Target, WYL domain-containing protein (unclassified Streptomyces), its residues written without a prefix: MSPKGWPVFGPFATDTEEIVAGWAKQLPYSDVRQLAHAIDTGEAVTVDYVATSGNRTLRTLSRLVLDPPHLEAWCHLRDAERVFTLSRIHGVMPG

Starting binder, an antibody Fv with heavy chain (H:) and light chain (L:), each numbered sequentially: VH: QVQLVQSGAEVKKPGSSVKVSCKASGYTSRYSTMNWVRQAPGQGLEWMGEIDPKSGDTYYNEKFKAKATITADKSTSTAYMELSSLRSEDTAVYYCARSIGIRRRYLRYWGQGTTVTVSS VL: DIQMTQSPSSLSASVGDRVTITCRASQDIDDYLNWYQQKPGKAPKLLIYYADLLTSGVPSRFSGSGSGTDFTFTISSLQPEDIATYFCQQGEDLPWTFGGGTKVEIK

The structures and rankings below are all computed by a structure prediction model, and no experiment has tested them.

## Step 1: H:G101H/L:Y49L

Measured against the starting design, which serves as the first baseline, the double swap H:G101H/L:Y49L ranks far worse, so the baseline stays as it is. H:G101 lies in CDR-H3, just within reach of E72, while L:Y49 is a light-chain framework residue that hydrogen-bonds to H70. Leucine cannot make a side-chain hydrogen bond, and histidine puts bulk where glycine had none. Either change could plausibly hurt, but neither new residue is placed with confidence, and the pair does not show which one matters more.

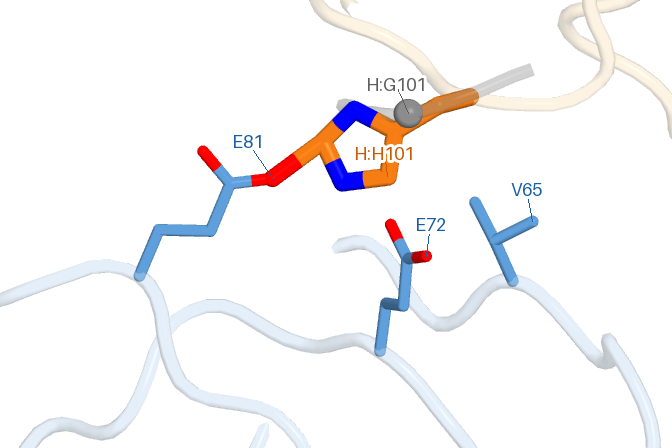
Close-up of H:G101H, with the old side chain in gray, the new one in orange and target residues V65, E72 and E81 in blue. These views use one predicted model apiece and draw its polar contacts as dashes; some don't hold up in repeat predictions, and the text doesn't count them.

## Step 2: H:R103Y

The swap H:R103Y is far inferior to the baseline by the score, and the starting design is kept. In CDR-H3, H:R103 lies against E81, an acidic residue on a target strand. Tyrosine is large enough to make contact but has no positive charge to offer E81, which probably explains at least part of the loss. The model gives no reliable position for Y103, so its own contacts cannot be read.

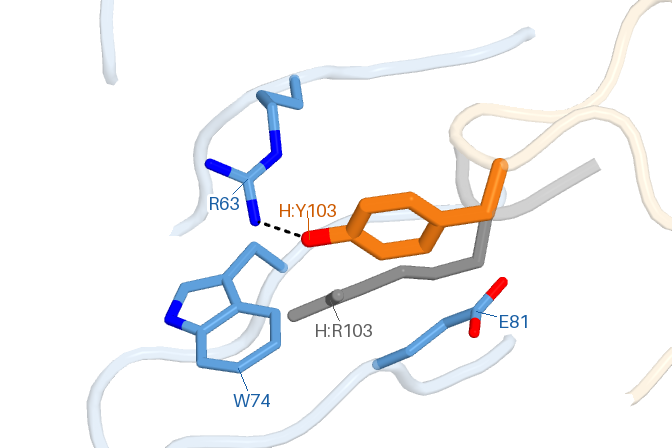
Close-up of H:R103Y, with target residues R63, W74 and E81.

## Step 3: H:R30H/L:Y50R

With H:R30H/L:Y50R, the design is a poorer predicted binder than the baseline, which again does not change. H:R30, in CDR-H1, rests on T41 at the end of a target helix. L:Y50, in CDR-L2, hydrogen-bonds to E72 and also lies against E72 and V83. Arginine at L:50 could in principle pair with E72, but it would give up the aromatic ring beside V83. Neither new side chain is modelled with confidence, and the two effects cannot be separated.

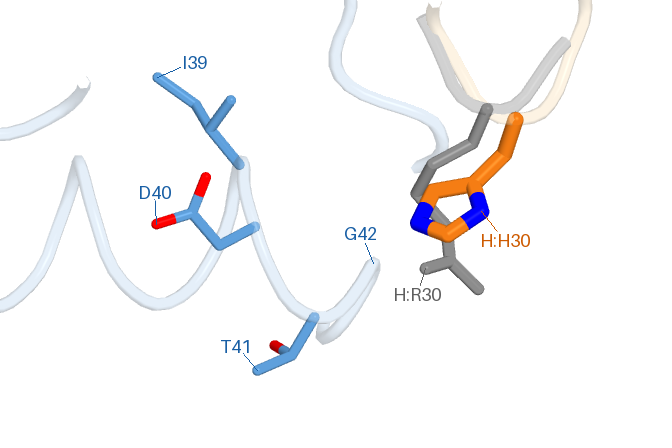
Close-up of H:R30H, with target residues I39, D40, T41 and G42.

## Step 4: H:I100V

Trimming one carbon through H:I100V gives a design that ranks far worse, and the baseline holds. H:I100 is in CDR-H3, where it sits against D67 on a target strand. Valine is just as greasy but shorter, so the likeliest reading is that the smaller side chain fills this spot less well. That remains tentative, because V100 has no dependable placement and the old contact was a modest one.

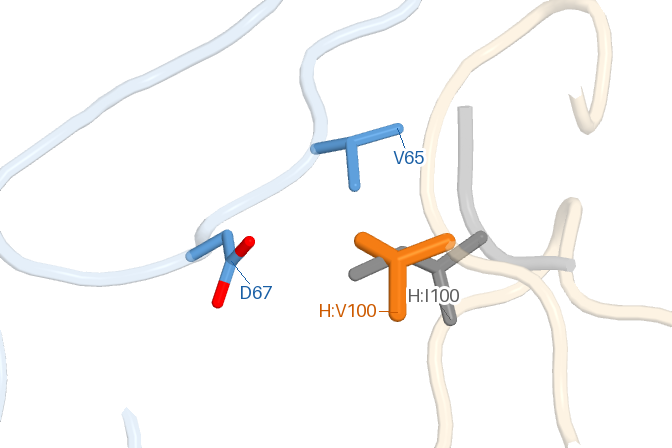
Close-up of H:I100V, with target residues V65 and D67.

## Step 5: H:S29Y

The swap H:S29Y is superior to the baseline by the score, and the design carrying it becomes the new baseline. In CDR-H1, the small serine only just reached V65, whereas Y29 lies firmly against it. A broad aromatic ring suits a greasy valine better than a short polar side chain does, which probably contributes. Nearby, H:Y27 now hydrogen-bonds to T16 and sits against T16 and I19. There are costs too: H:R103 and H:R105 lose packing on E81, and H:Y106 loses its hydrogen bond to E72.

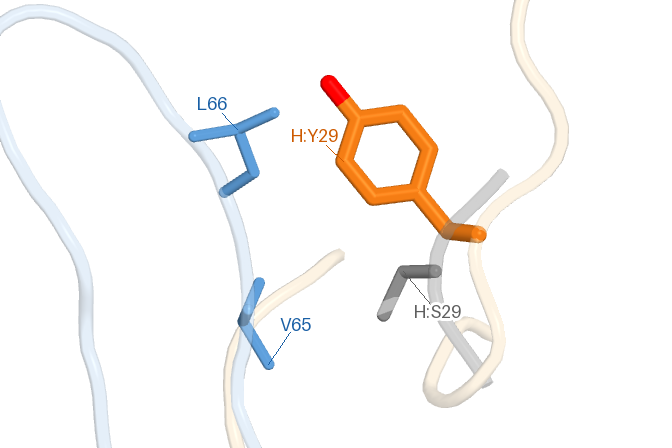
Close-up of H:S29Y, with target residues V65 and L66.

## Step 6: H:Y27F/H:Y31F

Against the baseline with Y29, H:Y27F/H:Y31F is a far poorer predicted binder and is not carried forward. Both positions are in CDR-H1. H:Y27 hydrogen-bonds to T16 and packs against T16 and I19, while H:Y31 covers R63 and V65. Phenylalanine keeps each ring but removes its hydroxyl, so the bond to T16 can no longer form, a likely part of the loss. The share due to H:Y31F is unknown, and neither phenylalanine is confidently positioned.

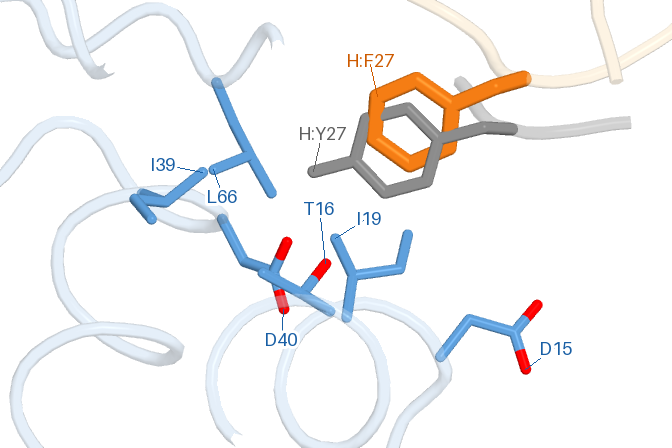
Close-up of H:Y27F, with target residues D15, T16, I19, I39, D40 and L66.

## Step 7: H:I102K

The swap H:I102K ranks far worse than the baseline, which stays in place. H:I102 is a central contact of CDR-H3: its side chain lies among R63, E72, A73, W74 and E81, and its backbone hydrogen-bonds to R63 and E72. Lysine brings a positive charge into a space that includes A73, W74 and the like-charged R63. The nearby acids evidently do not make up for this in the prediction, though no trustworthy pose shows where K102 goes.

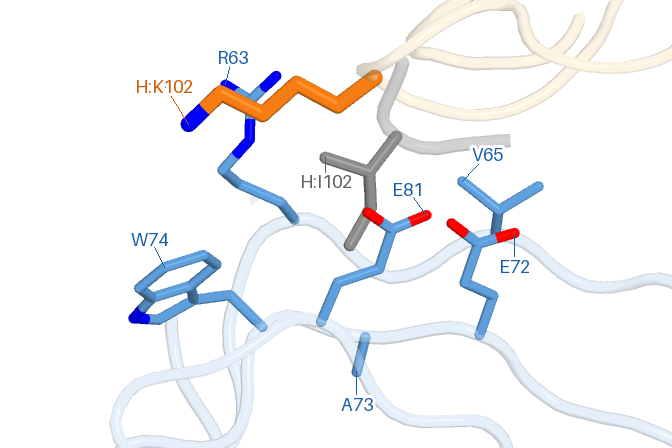
Close-up of H:I102K, the variant laid onto the earlier design's pose, with target residues R63, V65, E72, A73, W74 and E81.

## Step 8: L:L54F

The swap L:L54F is level with the baseline by the score, so the baseline is left unchanged. L:L54 is at the edge of the interface in CDR-L2, just grazing P69 and H70, and F54 does the same. A larger ring that gains no firm contact would be expected to change little. Elsewhere, the side chain of H:Y29 gains a hydrogen bond to the backbone of L66, while the backbone of H:I102 loses its bond to R63.

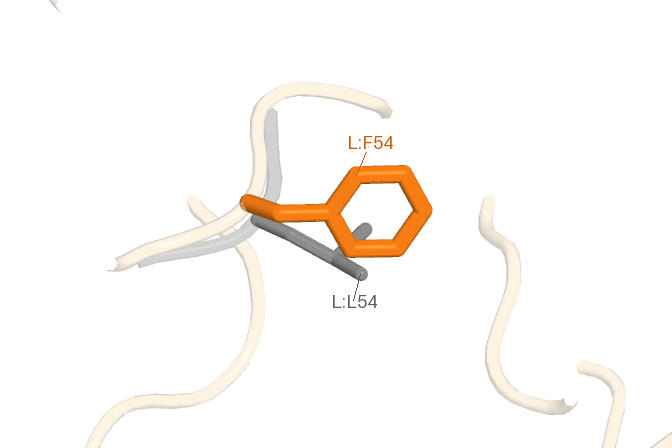
Close-up of L:L54F, where no target residue is near enough to be drawn.

## Step 9: H:Y29I/H:I102H

Together, H:Y29I/H:I102H make a design far inferior to the baseline by the score, and neither swap is kept. The first replaces the CDR-H1 tyrosine that lies on V65. The second puts a polar ring in the central CDR-H3 position, among R63, E72, A73, W74 and E81. Isoleucine is greasy enough for V65 but lacks tyrosine's ring and hydroxyl, and histidine is more polar than the isoleucine it replaces. Neither is placed confidently, and the result cannot be divided between them.

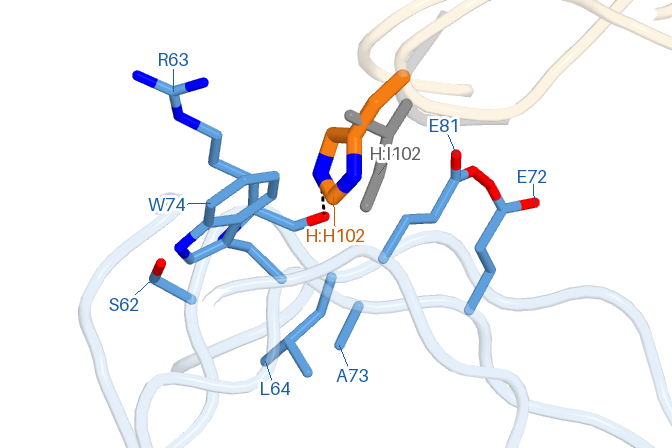
Close-up of H:I102H, with target residues S62, R63, L64, E72, A73, W74 and E81.

## Step 10: L:L53M

The swap L:L53M is a poorer predicted binder than the baseline, which carries on unchanged. In CDR-L2, L:L53 rests on H70 and V83, and M53 still touches both. The one listed loss is elsewhere, where L:S56 no longer lies against W23. Methionine is more flexible than leucine, which may make it a less settled partner here, but the contacts at this position do not themselves explain the drop.

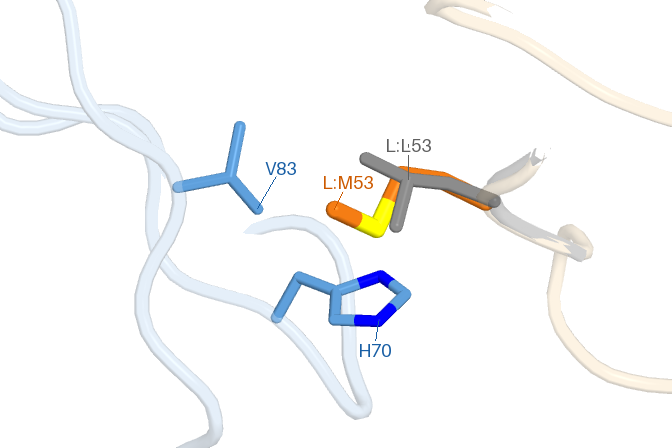
Close-up of L:L53M, with target residues H70 and V83.

## Step 11: H:R108N

With H:R108N the design ranks far worse, and the baseline is retained. H:R108, in CDR-H3, forms a salt bridge with D67 and packs against it. Asparagine is shorter and uncharged, so it cannot replace that salt bridge, and this is the probable reason for the fall. The model offers no confident position for N108.

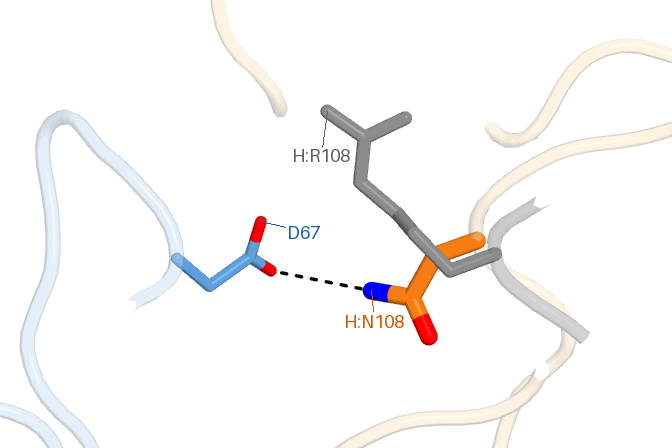
Close-up of H:R108N, with target residue D67.

## Step 12: H:Y106R

The swap H:Y106R is a better predicted binder than the baseline and is carried forward alongside Y29. In the previous baseline, H:Y106 of CDR-H3 hydrogen-bonds to D67. R106 instead forms salt bridges with both D67 and E72. A positive side chain between two acids is a natural match, and this probably outweighs the packing on D67 that neighboring H:R108 gives up.

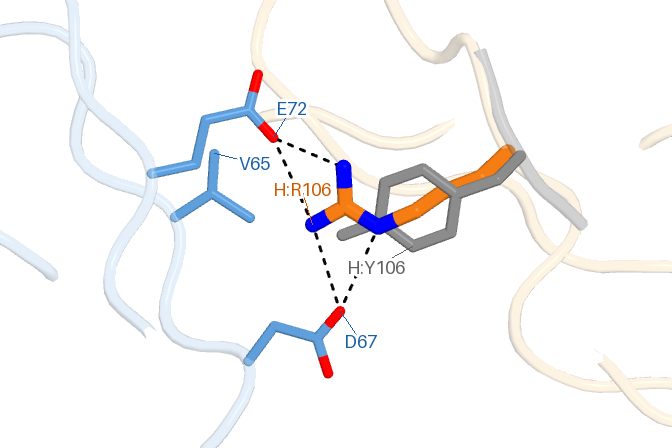
Close-up of H:Y106R, with target residues V65, D67 and E72.

## Step 13: H:I102R

Measured against the baseline that now holds Y29 and R106, H:I102R is far inferior by the score and is dropped. Where I102 touched R63, E72, A73, W74 and E81, R102 keeps only R63, a residue of the same charge. H:Y29 also loses V65, and H:R105 loses its salt bridge with E81. Repulsion between the two arginines, along with the lost greasy contact, is a reasonable explanation.

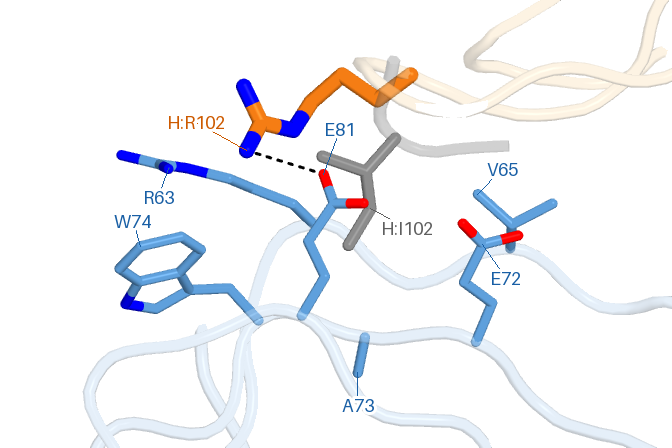
Close-up of H:I102R, with target residues R63, V65, E72, A73, W74 and E81.

## Step 14: H:G101R

The swap H:G101R ranks far worse than the baseline, which does not move. H:G101 lies in CDR-H3 and only skims V65 and E72. Arginine could in principle meet E72, but it is a long side chain at a position that had none, and lack of room is the likelier problem. R101 has no reliable pose to confirm this.

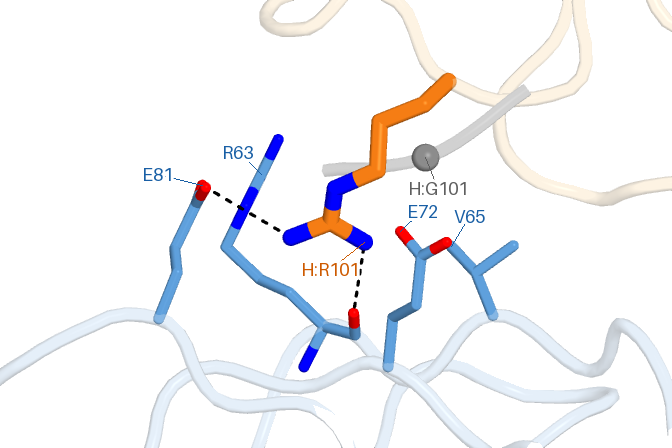
Close-up of H:G101R, with target residues R63, V65, E72 and E81.

## Step 15: H:Y29F

Removing a single hydroxyl through H:Y29F gives a far poorer predicted binder, so Y29 stays in the baseline. Y29 packs on V65, while F29 holds no lasting contact with the target. H:Y27 also loses its hydrogen bond to T16 and its packing on T16 and I19. Since phenylalanine keeps the aromatic ring, the hydroxyl seems to matter for holding this part of CDR-H1 in place.

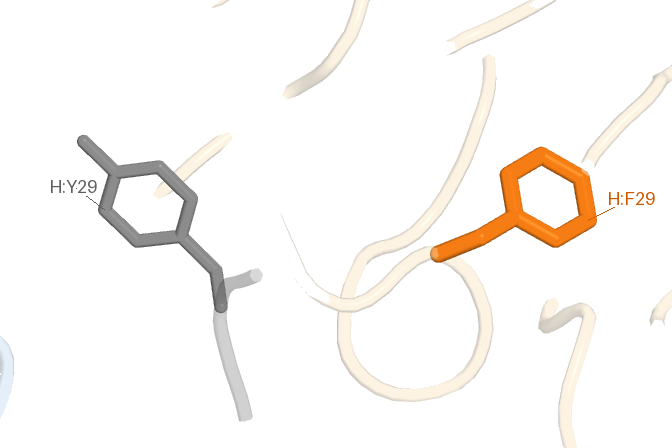
Close-up of H:Y29F, the old binder laid onto the new pose, where no target residue is near enough to be drawn.

## Step 16: H:G101A

Even the smallest side chain, added by H:G101A, leaves the design far inferior to the baseline by the score, and glycine is kept. A101 still skims V65 and E72, as G101 did. The change shows next door, where H:I102 loses its backbone hydrogen bonds to R63 and E72 and its packing on E72. Alanine is bulkier and less flexible than glycine, which may disturb the path of the loop.

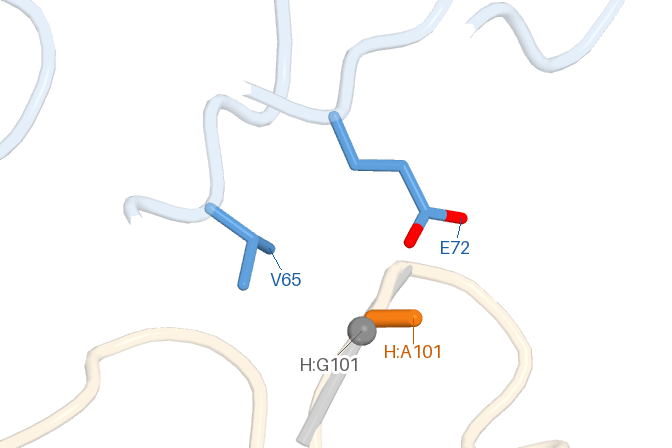
Close-up of H:G101A, with target residues V65 and E72.

## Step 17: H:I102V/L:L54F

The pair H:I102V/L:L54F ranks better than the baseline and replaces it. V102 keeps the backbone hydrogen bonds to R63 and E72 and the packing on R63, E72, A73 and E81, giving up only W74. F54 still just grazes P69 and H70, as L54 did. L:L54F alone made no real difference on an earlier baseline, which hints that V102 matters more, but H:I102V was not tried by itself. The contacts do not show why losing W74 should help.

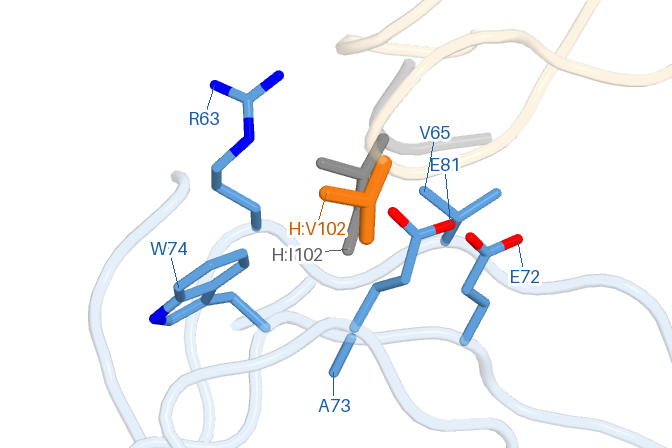
Close-up of H:I102V, with target residues R63, V65, E72, A73, W74 and E81.

## Final design

The best design overall carries H:S29Y, H:I102V, H:Y106R and L:L54F, and it ranks far better than the starting design: VH: QVQLVQSGAEVKKPGSSVKVSCKASGYTYRYSTMNWVRQAPGQGLEWMGEIDPKSGDTYYNEKFKAKATITADKSTSTAYMELSSLRSEDTAVYYCARSIGVRRRRLRYWGQGTTVTVSS VL: DIQMTQSPSSLSASVGDRVTITCRASQDIDDYLNWYQQKPGKAPKLLIYYADLFTSGVPSRFSGSGSGTDFTFTISSLQPEDIATYFCQQGEDLPWTFGGGTKVEIK

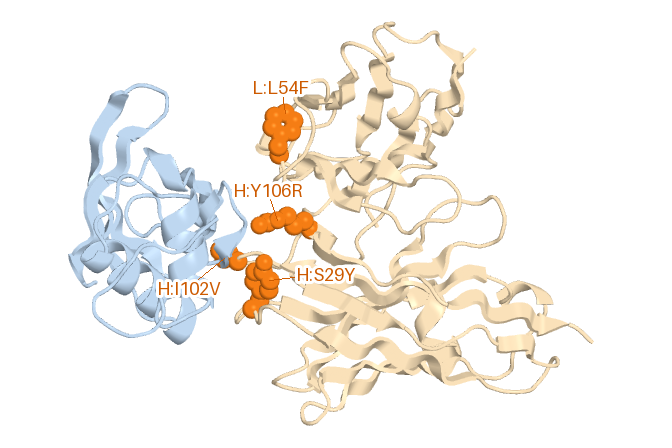
The whole final complex, with the target in pale blue, the binder in pale orange and the side chains that differ from the start as orange spheres.

## What this target wants from a binder

The predictions favor a binder that meets the acids D67, E72 and E81 with positive charge from CDR-H3. H:R103 and H:R108 should stay arginine, since uncharged replacements fall far behind, and arginine at H:106 improves on tyrosine by pairing with D67 and E72. Positive charge does not help everywhere, however. At H:102, close to R63, A73 and W74, lysine and arginine both do far worse. That position favors a compact greasy side chain, isoleucine or valine, with valine's advantage seen only alongside L:L54F.

H:G101 should remain glycine: alanine and arginine each rank far worse alone, as does histidine in a pair. H:I100 also favors its full size over valine.

In CDR-H1, tyrosine at H:29 is preferred beside V65 and L66. Serine is inferior and phenylalanine far inferior, so both ring and hydroxyl appear to count. Keeping tyrosine at H:27, near T16 and I19, and at H:31, near R63 and V65, is prudent, though those two were changed only together.

On the light chain, leucine at L:53 suits H70 and V83 better than methionine, while L:54 tolerates leucine or phenylalanine. L:Y49, which bonds to H70, and L:Y50, which meets E72 and V83, are best left alone, as is H:R30 beside T41. The evidence for these three is weaker, because each was changed only with a partner.